Researcher: The target is an HPr family phosphocarrier protein from Acetobacteraceae, possibly one domain of it. The site spans helices and neighboring strands and loops, and the binder is a nanobody, numbered sequentially along its chain.

Target: MSQDLFVRELRIVNRLGLHARAAAKLVTTAEGYEAETTVERAGNVVSALSIMGLMMLGAGEGETILVRSHGQQAREALEAVVALISDGFGERD

Starting nanobody: QVQLQESGGGTVQPGGSLKLSCSAAPEFISRLTTMGWFRQAPGQEREFVAGIFLRSGSTYYADSVKGRFTISRDNAMNAVYLQMNSVKAEDTAVYYCAAEIRLSSSSPLGFQIYWGQGTQVTVSS

A model of the two together, with the target as the first chain:
Amino acid sequence: MSQDLFVRELRIVNRLGLHARAAAKLVTTAEGYEAETTVERAGNVVSALSIMGLMMLGAGEGETILVRSHGQQAREALEAVVALISDGFGERD
Amino acid sequence: QVQLQESGGGTVQPGGSLKLSCSAAPEFISRLTTMGWFRQAPGQEREFVAGIFLRSGSTYYADSVKGRFTISRDNAMNAVYLQMNSVKAEDTAVYYCAAEIRLSSSSPLGFQIYWGQGTQVTVSS
Repeated sequence: MSQDLFVRELRIVNRLGLHARAAAKLVTTAEGYEAETTVERAGNVVSALSIMGLMMLGAGEGETILVRSHGQQAREALEAVVALISDGFGERD
Repeated sequence: QVQLQESGGGTVQPGGSLKLSCSAAPEFISRLTTMGWFRQAPGQEREFVAGIFLRSGSTYYADSVKGRFTISRDNAMNAVYLQMNSVKAEDTAVYYCAAEIRLSSSSPLGFQIYWGQGTQVTVSS
């Protein structure tokens, strides 16, 4: 029974959105955990470990994404990814 | 192991057209999610060119190729094509096909990206 599924809906807050540098930070954050993390926008689901997939979502400022984590460290992974996104990927606009 | 077969590279004149193809083995169709193209010119980092979400058909392009290149998928959803129009000297690069595949449901990573061997595109001056 997969009770280690965690989901959070987020709004992109940085001006440039989920661009190449932001996507690379998300990959680095997600790869540090024993969990499968995905990001969804507009019905397209991509791995949080794929810079190509993350950029292809085209998530810009103000747009909503869904983040899901499954696995042994799913809660920790989700919280880390949520913190990164909520901090605007460390970008001050 | 997923293997990608690329084809269509070659030499083309500025302003001309070229079509690249990339396919994955049919047994991976149910797990393929995204396919696309990257390119790498000598002395530069590999850069994204174009990609497509196979199920939805949604596409994304790098600004440098938008309006000139078109990515499309076949009906079986295991191959993509890159139509390159109005090519410029700066399009000269090795073009790499990439595919993202959903691993078995028990994998902690869940997804894996696979790369082709690359195909050379040369825009003659």

Modeller: The structures are modelled, so every effect on binding is a prediction rather than a measurement. Initially, binder Thr34, Phe38, Phe48, Phe53 and Tyr60 cover target Met52, Met55 and Met56, while CDR3 reaches target Ser47 and Leu49.

Researcher: What does E100Y do in CDR3?

Modeller: It is expected to hurt relative to the starting design. Binder Glu100 only grazes target Ser47 and Ser50. The tyrosine mutant cannot be placed reliably, so its contacts offer no explanation.

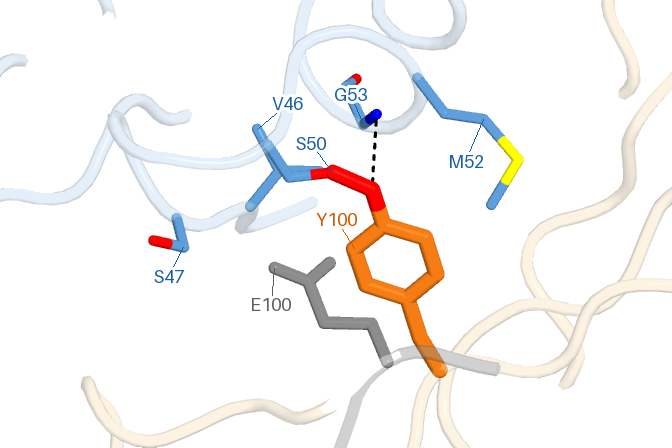
E100Y beside target Ser47, Ser50 and Met52, with the old side chain gray, the new one orange and target residues blue. These views use one predicted model apiece and draw its polar contacts as dashes; the discussion ignores those that don't recur across predictions.

Researcher: And G51Y in CDR2?

Modeller: That is computed to be unfavorable. Binder Gly51 lightly touches target Met56, and the mutant has no dependable pose. There may be too little room for a large side chain.

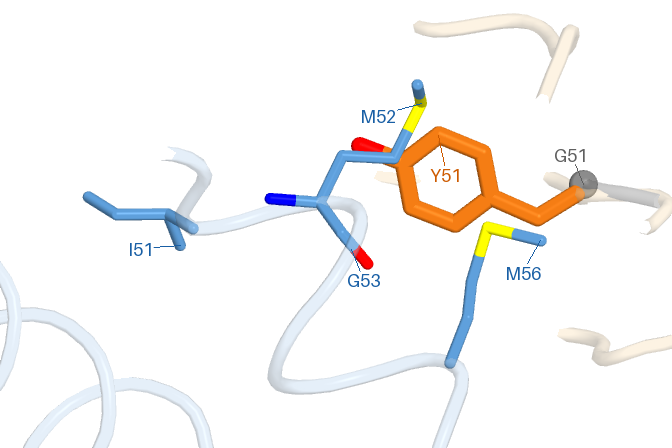
G51Y overlaid on the earlier pose, near target Met52 and Met56.

Researcher: What about G36P in CDR1?

Modeller: It is also expected to hurt. Binder Gly36 sits at the edge of target Met52, and the mutant's placement is uncertain. Proline may distort the backbone there.

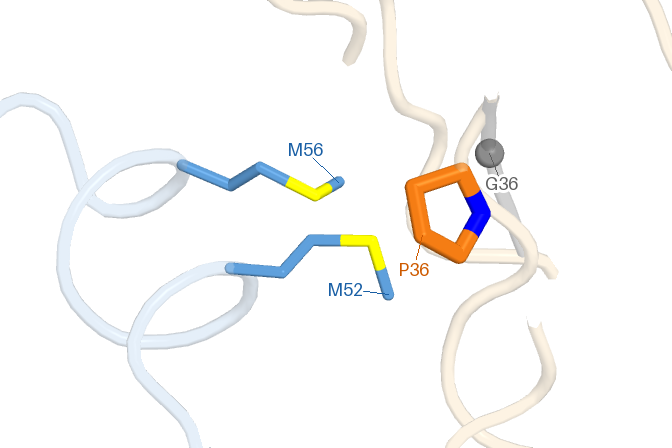
G36P overlaid on the earlier pose, near target Met52 and Met56.

Researcher: How do T34S and Y60R fare together?

Modeller: The pair is computed to be favorable and becomes the running best. In CDR1, Ser34 keeps target Met52 but releases Met56. In CDR2, Arg60 keeps target Met56 but releases Met55. Binder Phe111 also gains contact with target Ser50. Neither mutation can be credited alone from this comparison.

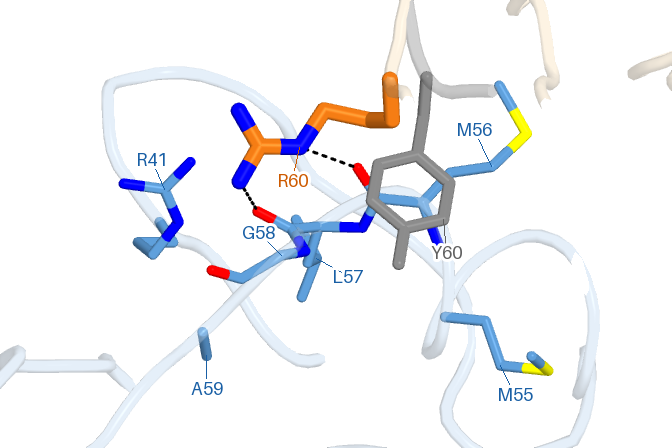
Y60R with target Met55, Met56 and Gly58.

Researcher: What follows from F111Y in CDR3?

Modeller: It is expected to help greatly and is carried forward. Both rings lie against target Ser47, Leu49 and Ser50. Elsewhere, binder Glu45 meets target Arg21, binder Ile113 meets target Met52, and binder Arg60 hydrogen-bonds to the target's Met55 backbone, though binder Phe48 leaves target Met56. The hydroxyl may suit this partly polar patch and shift how the nanobody sits, although it shows no hydrogen bond of its own.

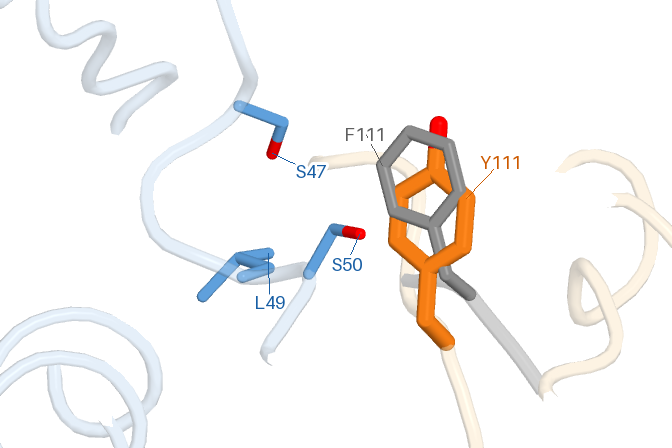
F111Y with target Ser47, Leu49 and Ser50.

Researcher: And P108V in the same loop?

Modeller: This mutation is computed to be unfavorable. Binder Pro108 rests on target Ala35 and Leu49, whereas valine moves to target Glu36, and binder Arg60 loses its backbone hydrogen bond. Proline's rigidity may help position the loop in this design.

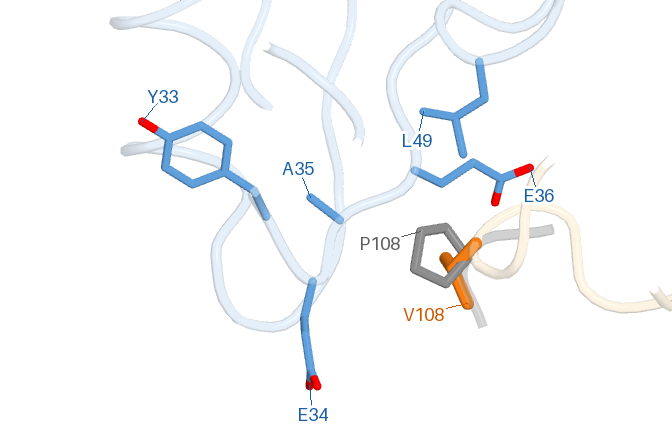
P108V with target Ala35, Glu36 and Leu49.

Researcher: What if R60Y restores the original tyrosine?

Modeller: That is expected to hurt badly. Binder Arg60 bonds to the target's Met55 backbone and contacts Met56 and Gly58. Tyrosine keeps Met56 but bonds to target Asn44 instead. Binder Ser34 and Glu45 lose their contacts, while binder Phe48 and Ala98 gain some. Arginine's long, flexible hydrogen-bond donor seems better suited to this stretch of backbone.

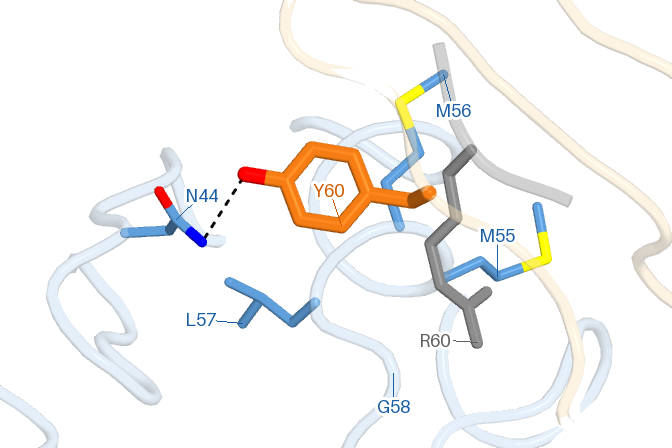
R60Y with target Asn44, Met55, Met56 and Gly58.

Researcher: How about I52S with T59F in CDR2?

Modeller: Together they are computed to be strongly unfavorable. Both original residues skim target Met56; Ser52 still does, while Phe59 has no stable contact. Binder Arg60 loses target Met55 and Gly58 and approaches target Arg41, a like charge. The mutations may act indirectly by reshaping CDR2.

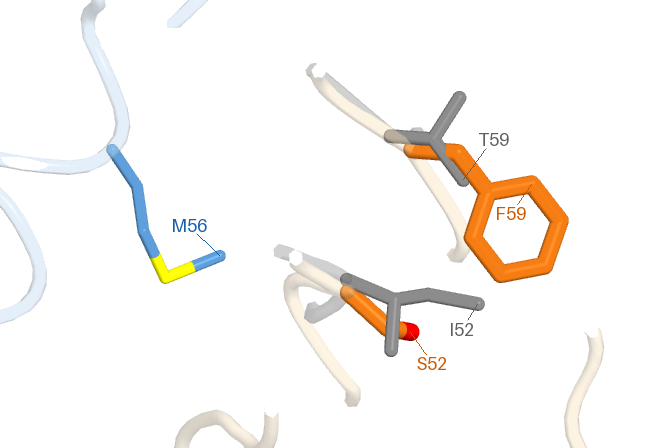
I52S and T59F near target Met56, with the old binder overlaid on the new pose.

Researcher: What does P108F do?

Modeller: It is expected to hurt. Proline's packing against target Ala35 and Leu49 gives way to a glancing touch on Leu49, and binder Phe38 loses target Met55. The larger ring apparently fits this spot less well.

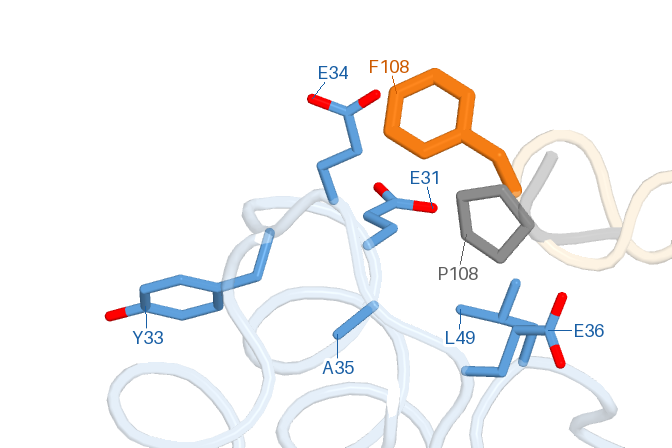
P108F with target Ala35, Glu36 and Leu49.

Researcher: And G51K, E100D and L109V combined?

Modeller: The combination is computed to be highly unfavorable, with no reliable pose. In the running best, binder Glu100 hydrogen-bonds to target Ser50 and the backbone of Ile51 and Met52, while binder Gly51 and Leu109 make only marginal contact. Aspartate may fall short of those partners, but the three effects cannot be separated.

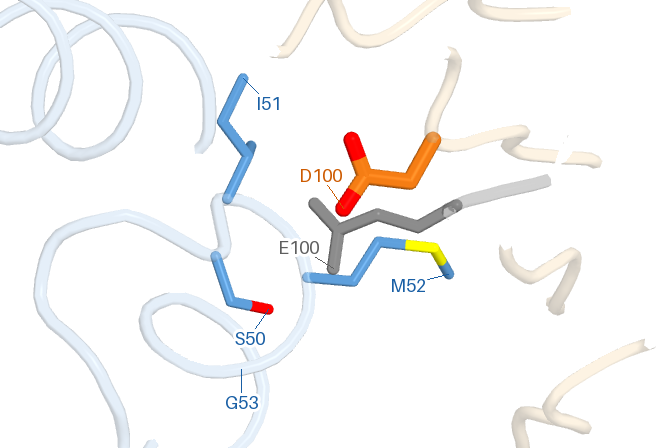
E100D with target Ser50, Ile51 and Met52.

Researcher: What about R60V with P108Y?

Modeller: They are expected to hurt considerably. Binder Val60 retains target Met56, but its side chain cannot hydrogen-bond as arginine did. Binder Tyr108 merely brushes target Glu34, Ala35 and Leu49, replacing proline's closer fit. Despite added packing elsewhere, the framework loses contacts with target Met52 and Arg21.

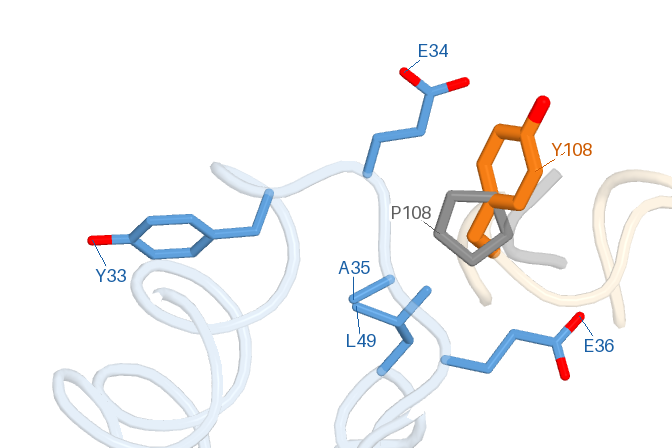
P108Y with target Glu34, Ala35 and Leu49.

Researcher: How does F53W fare in CDR2?

Modeller: It is computed to be roughly neutral, so the running best stands. Either ring covers target Gly53 and Met56. Binder Arg60 loses its Met55 hydrogen bond and nears target Arg41, suggesting that this bond alone does not decide the outcome.

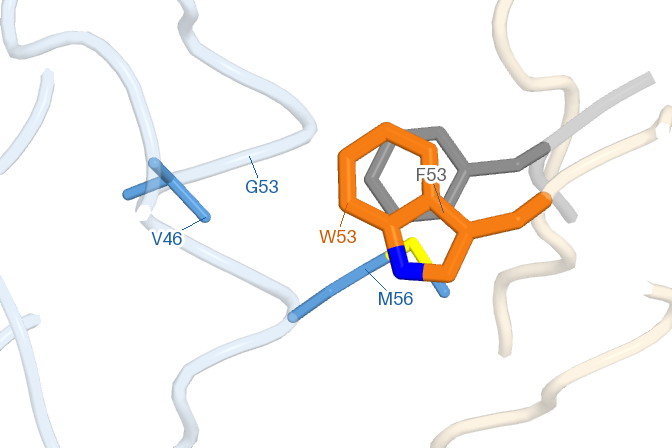
F53W with target Val46, Gly53 and Met56.

Researcher: And F53Y, S56R and P108V together?

Modeller: These are expected to help, and all three enter the running best. Binder Tyr53 keeps target Met56 but loses Gly53, binder position 56 has no lasting contact before or after, and binder Val108 touches target Ala35 and Leu49 more lightly than proline. The contacts do not explain the gain. Since P108V alone was unfavorable, the other mutations may offset it or alter its effect.

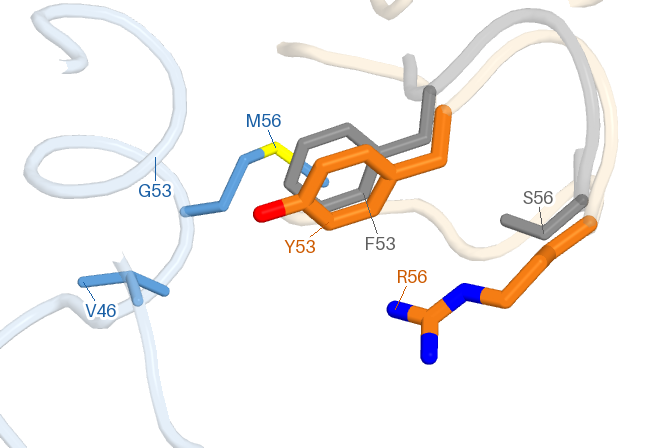
F53Y and S56R with target Val46, Gly53 and Met56.

Researcher: What happens with R60Y and L109G?

Modeller: This mutant is computed to be unfavorable. Binder Tyr60 holds target Met56 but gives up arginine's contacts with Met55 and Gly58. Binder position 109 grazes target Leu49 either way. The result agrees with the earlier preference for arginine, though glycine may contribute.

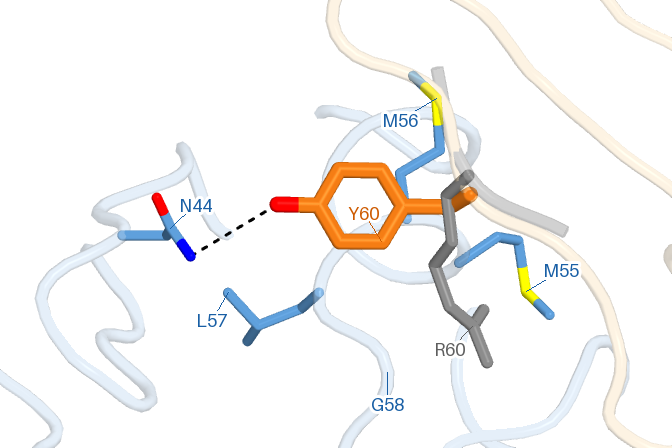
R60Y with target Met55, Met56 and Gly58.

Researcher: What about E100D alone?

Modeller: It is expected to hurt severely. Binder Glu100 bonds to target Ser50 and the Ile51 and Met52 backbone, whereas the aspartate mutant has no trustworthy pose. The charge is unchanged and the side chain is one carbon shorter, so reach probably matters.

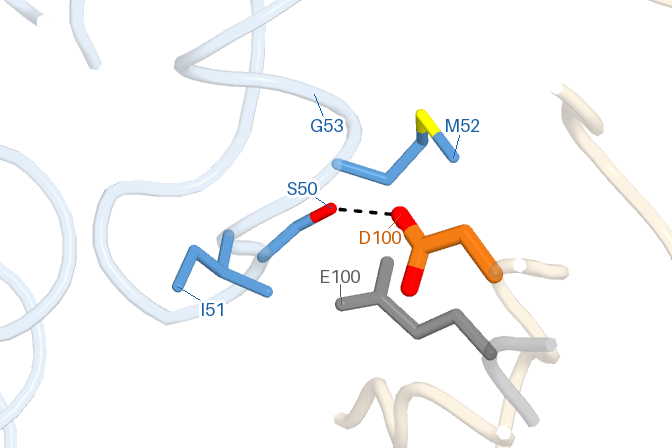
E100D with target Ser50, Ile51, Met52 and Gly53.

Researcher: And L109S with I113N in CDR3?

Modeller: The pair is computed to be very unfavorable. Binder position 109 stays peripheral, but Ile113's packing against target Ile51 and Met52 shrinks to a faint touch on Ile51. Binder Glu100 loses its bond to that residue, and binder Arg60 shifts its bond from target Met55 to Met56. Polar asparagine probably suits this hydrophobic patch poorly, though its effect is not isolated.

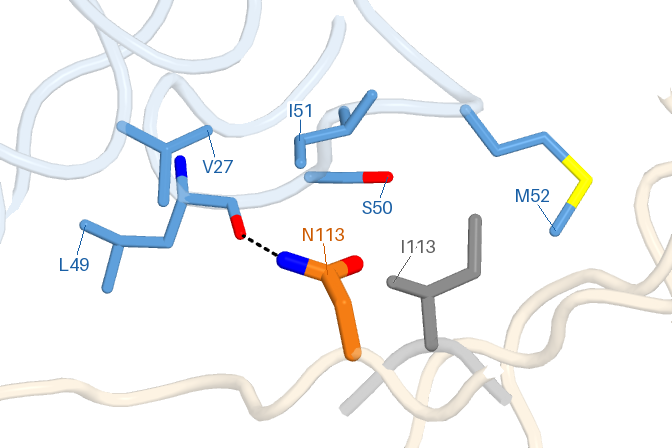
I113N with target Ser50, Ile51 and Met52.

Researcher: What do L109A, Y111R and I113V do?

Modeller: They are expected to hurt substantially. Binder Ala109 loses leucine's light touch on target Leu49. Binder Arg111 only skims target Leu49 and Ser50, where tyrosine lay closely, and binder Val113 keeps target Ile51 but loses Met52. Binder Arg60 also releases target Met55 and Gly58. Losing both the ring and hydrophobic bulk plausibly loosens CDR3's fit.

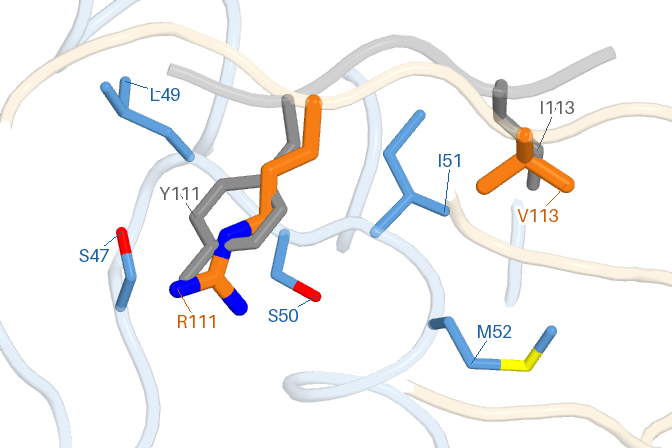
Y111R and I113V with target Ser47, Leu49, Ser50, Ile51 and Met52.

Researcher: Which design is best overall?

Modeller: The one carrying T34S, F53Y, S56R, Y60R, P108V and F111Y. It is computed to be far more favorable than the start, with a confidently predicted interface.

Final nanobody: QVQLQESGGGTVQPGGSLKLSCSAAPEFISRLTSMGWFRQAPGQEREFVAGIYLRRGSTRYADSVKGRFTISRDNAMNAVYLQMNSVKAEDTAVYYCAAEIRLSSSSVLGYQIYWGQGTQVTVSS

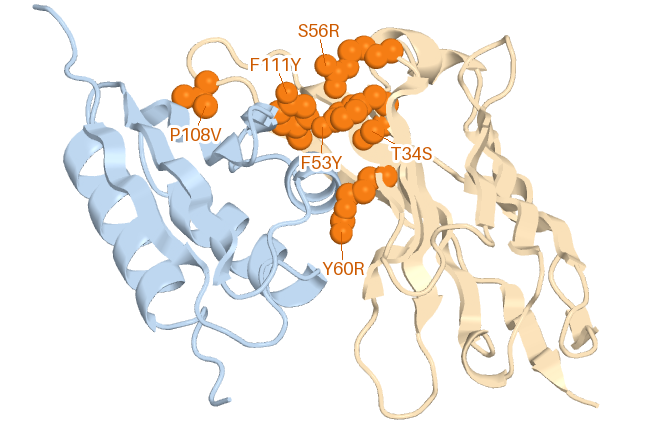
The final complex, with the target pale blue, the binder pale orange and side chains that differ from the start as orange spheres.

Researcher: What does this target want from a binder?

Modeller: The predictions favor glutamate at binder position 100, long enough to reach target Ser50 and the adjoining backbone; tyrosine at 111, against target Ser47, Leu49 and Ser50; and arginine at 60, along target Met55, Met56 and Gly58. A hydrophobic isoleucine at 113 appears to suit target Ile51 and Met52, though that evidence comes from combined mutations. Around these, binder Ser34, Phe38, Phe48 and an aromatic residue at 53 cover the target's methionines, while framework Glu45 forms a salt bridge with target Arg21.

In the binder, the predictions argue against shortening Glu100 or making it aromatic, replacing Arg60 with tyrosine, putting bulk at Gly51 or proline at Gly36, and placing large rings at 108.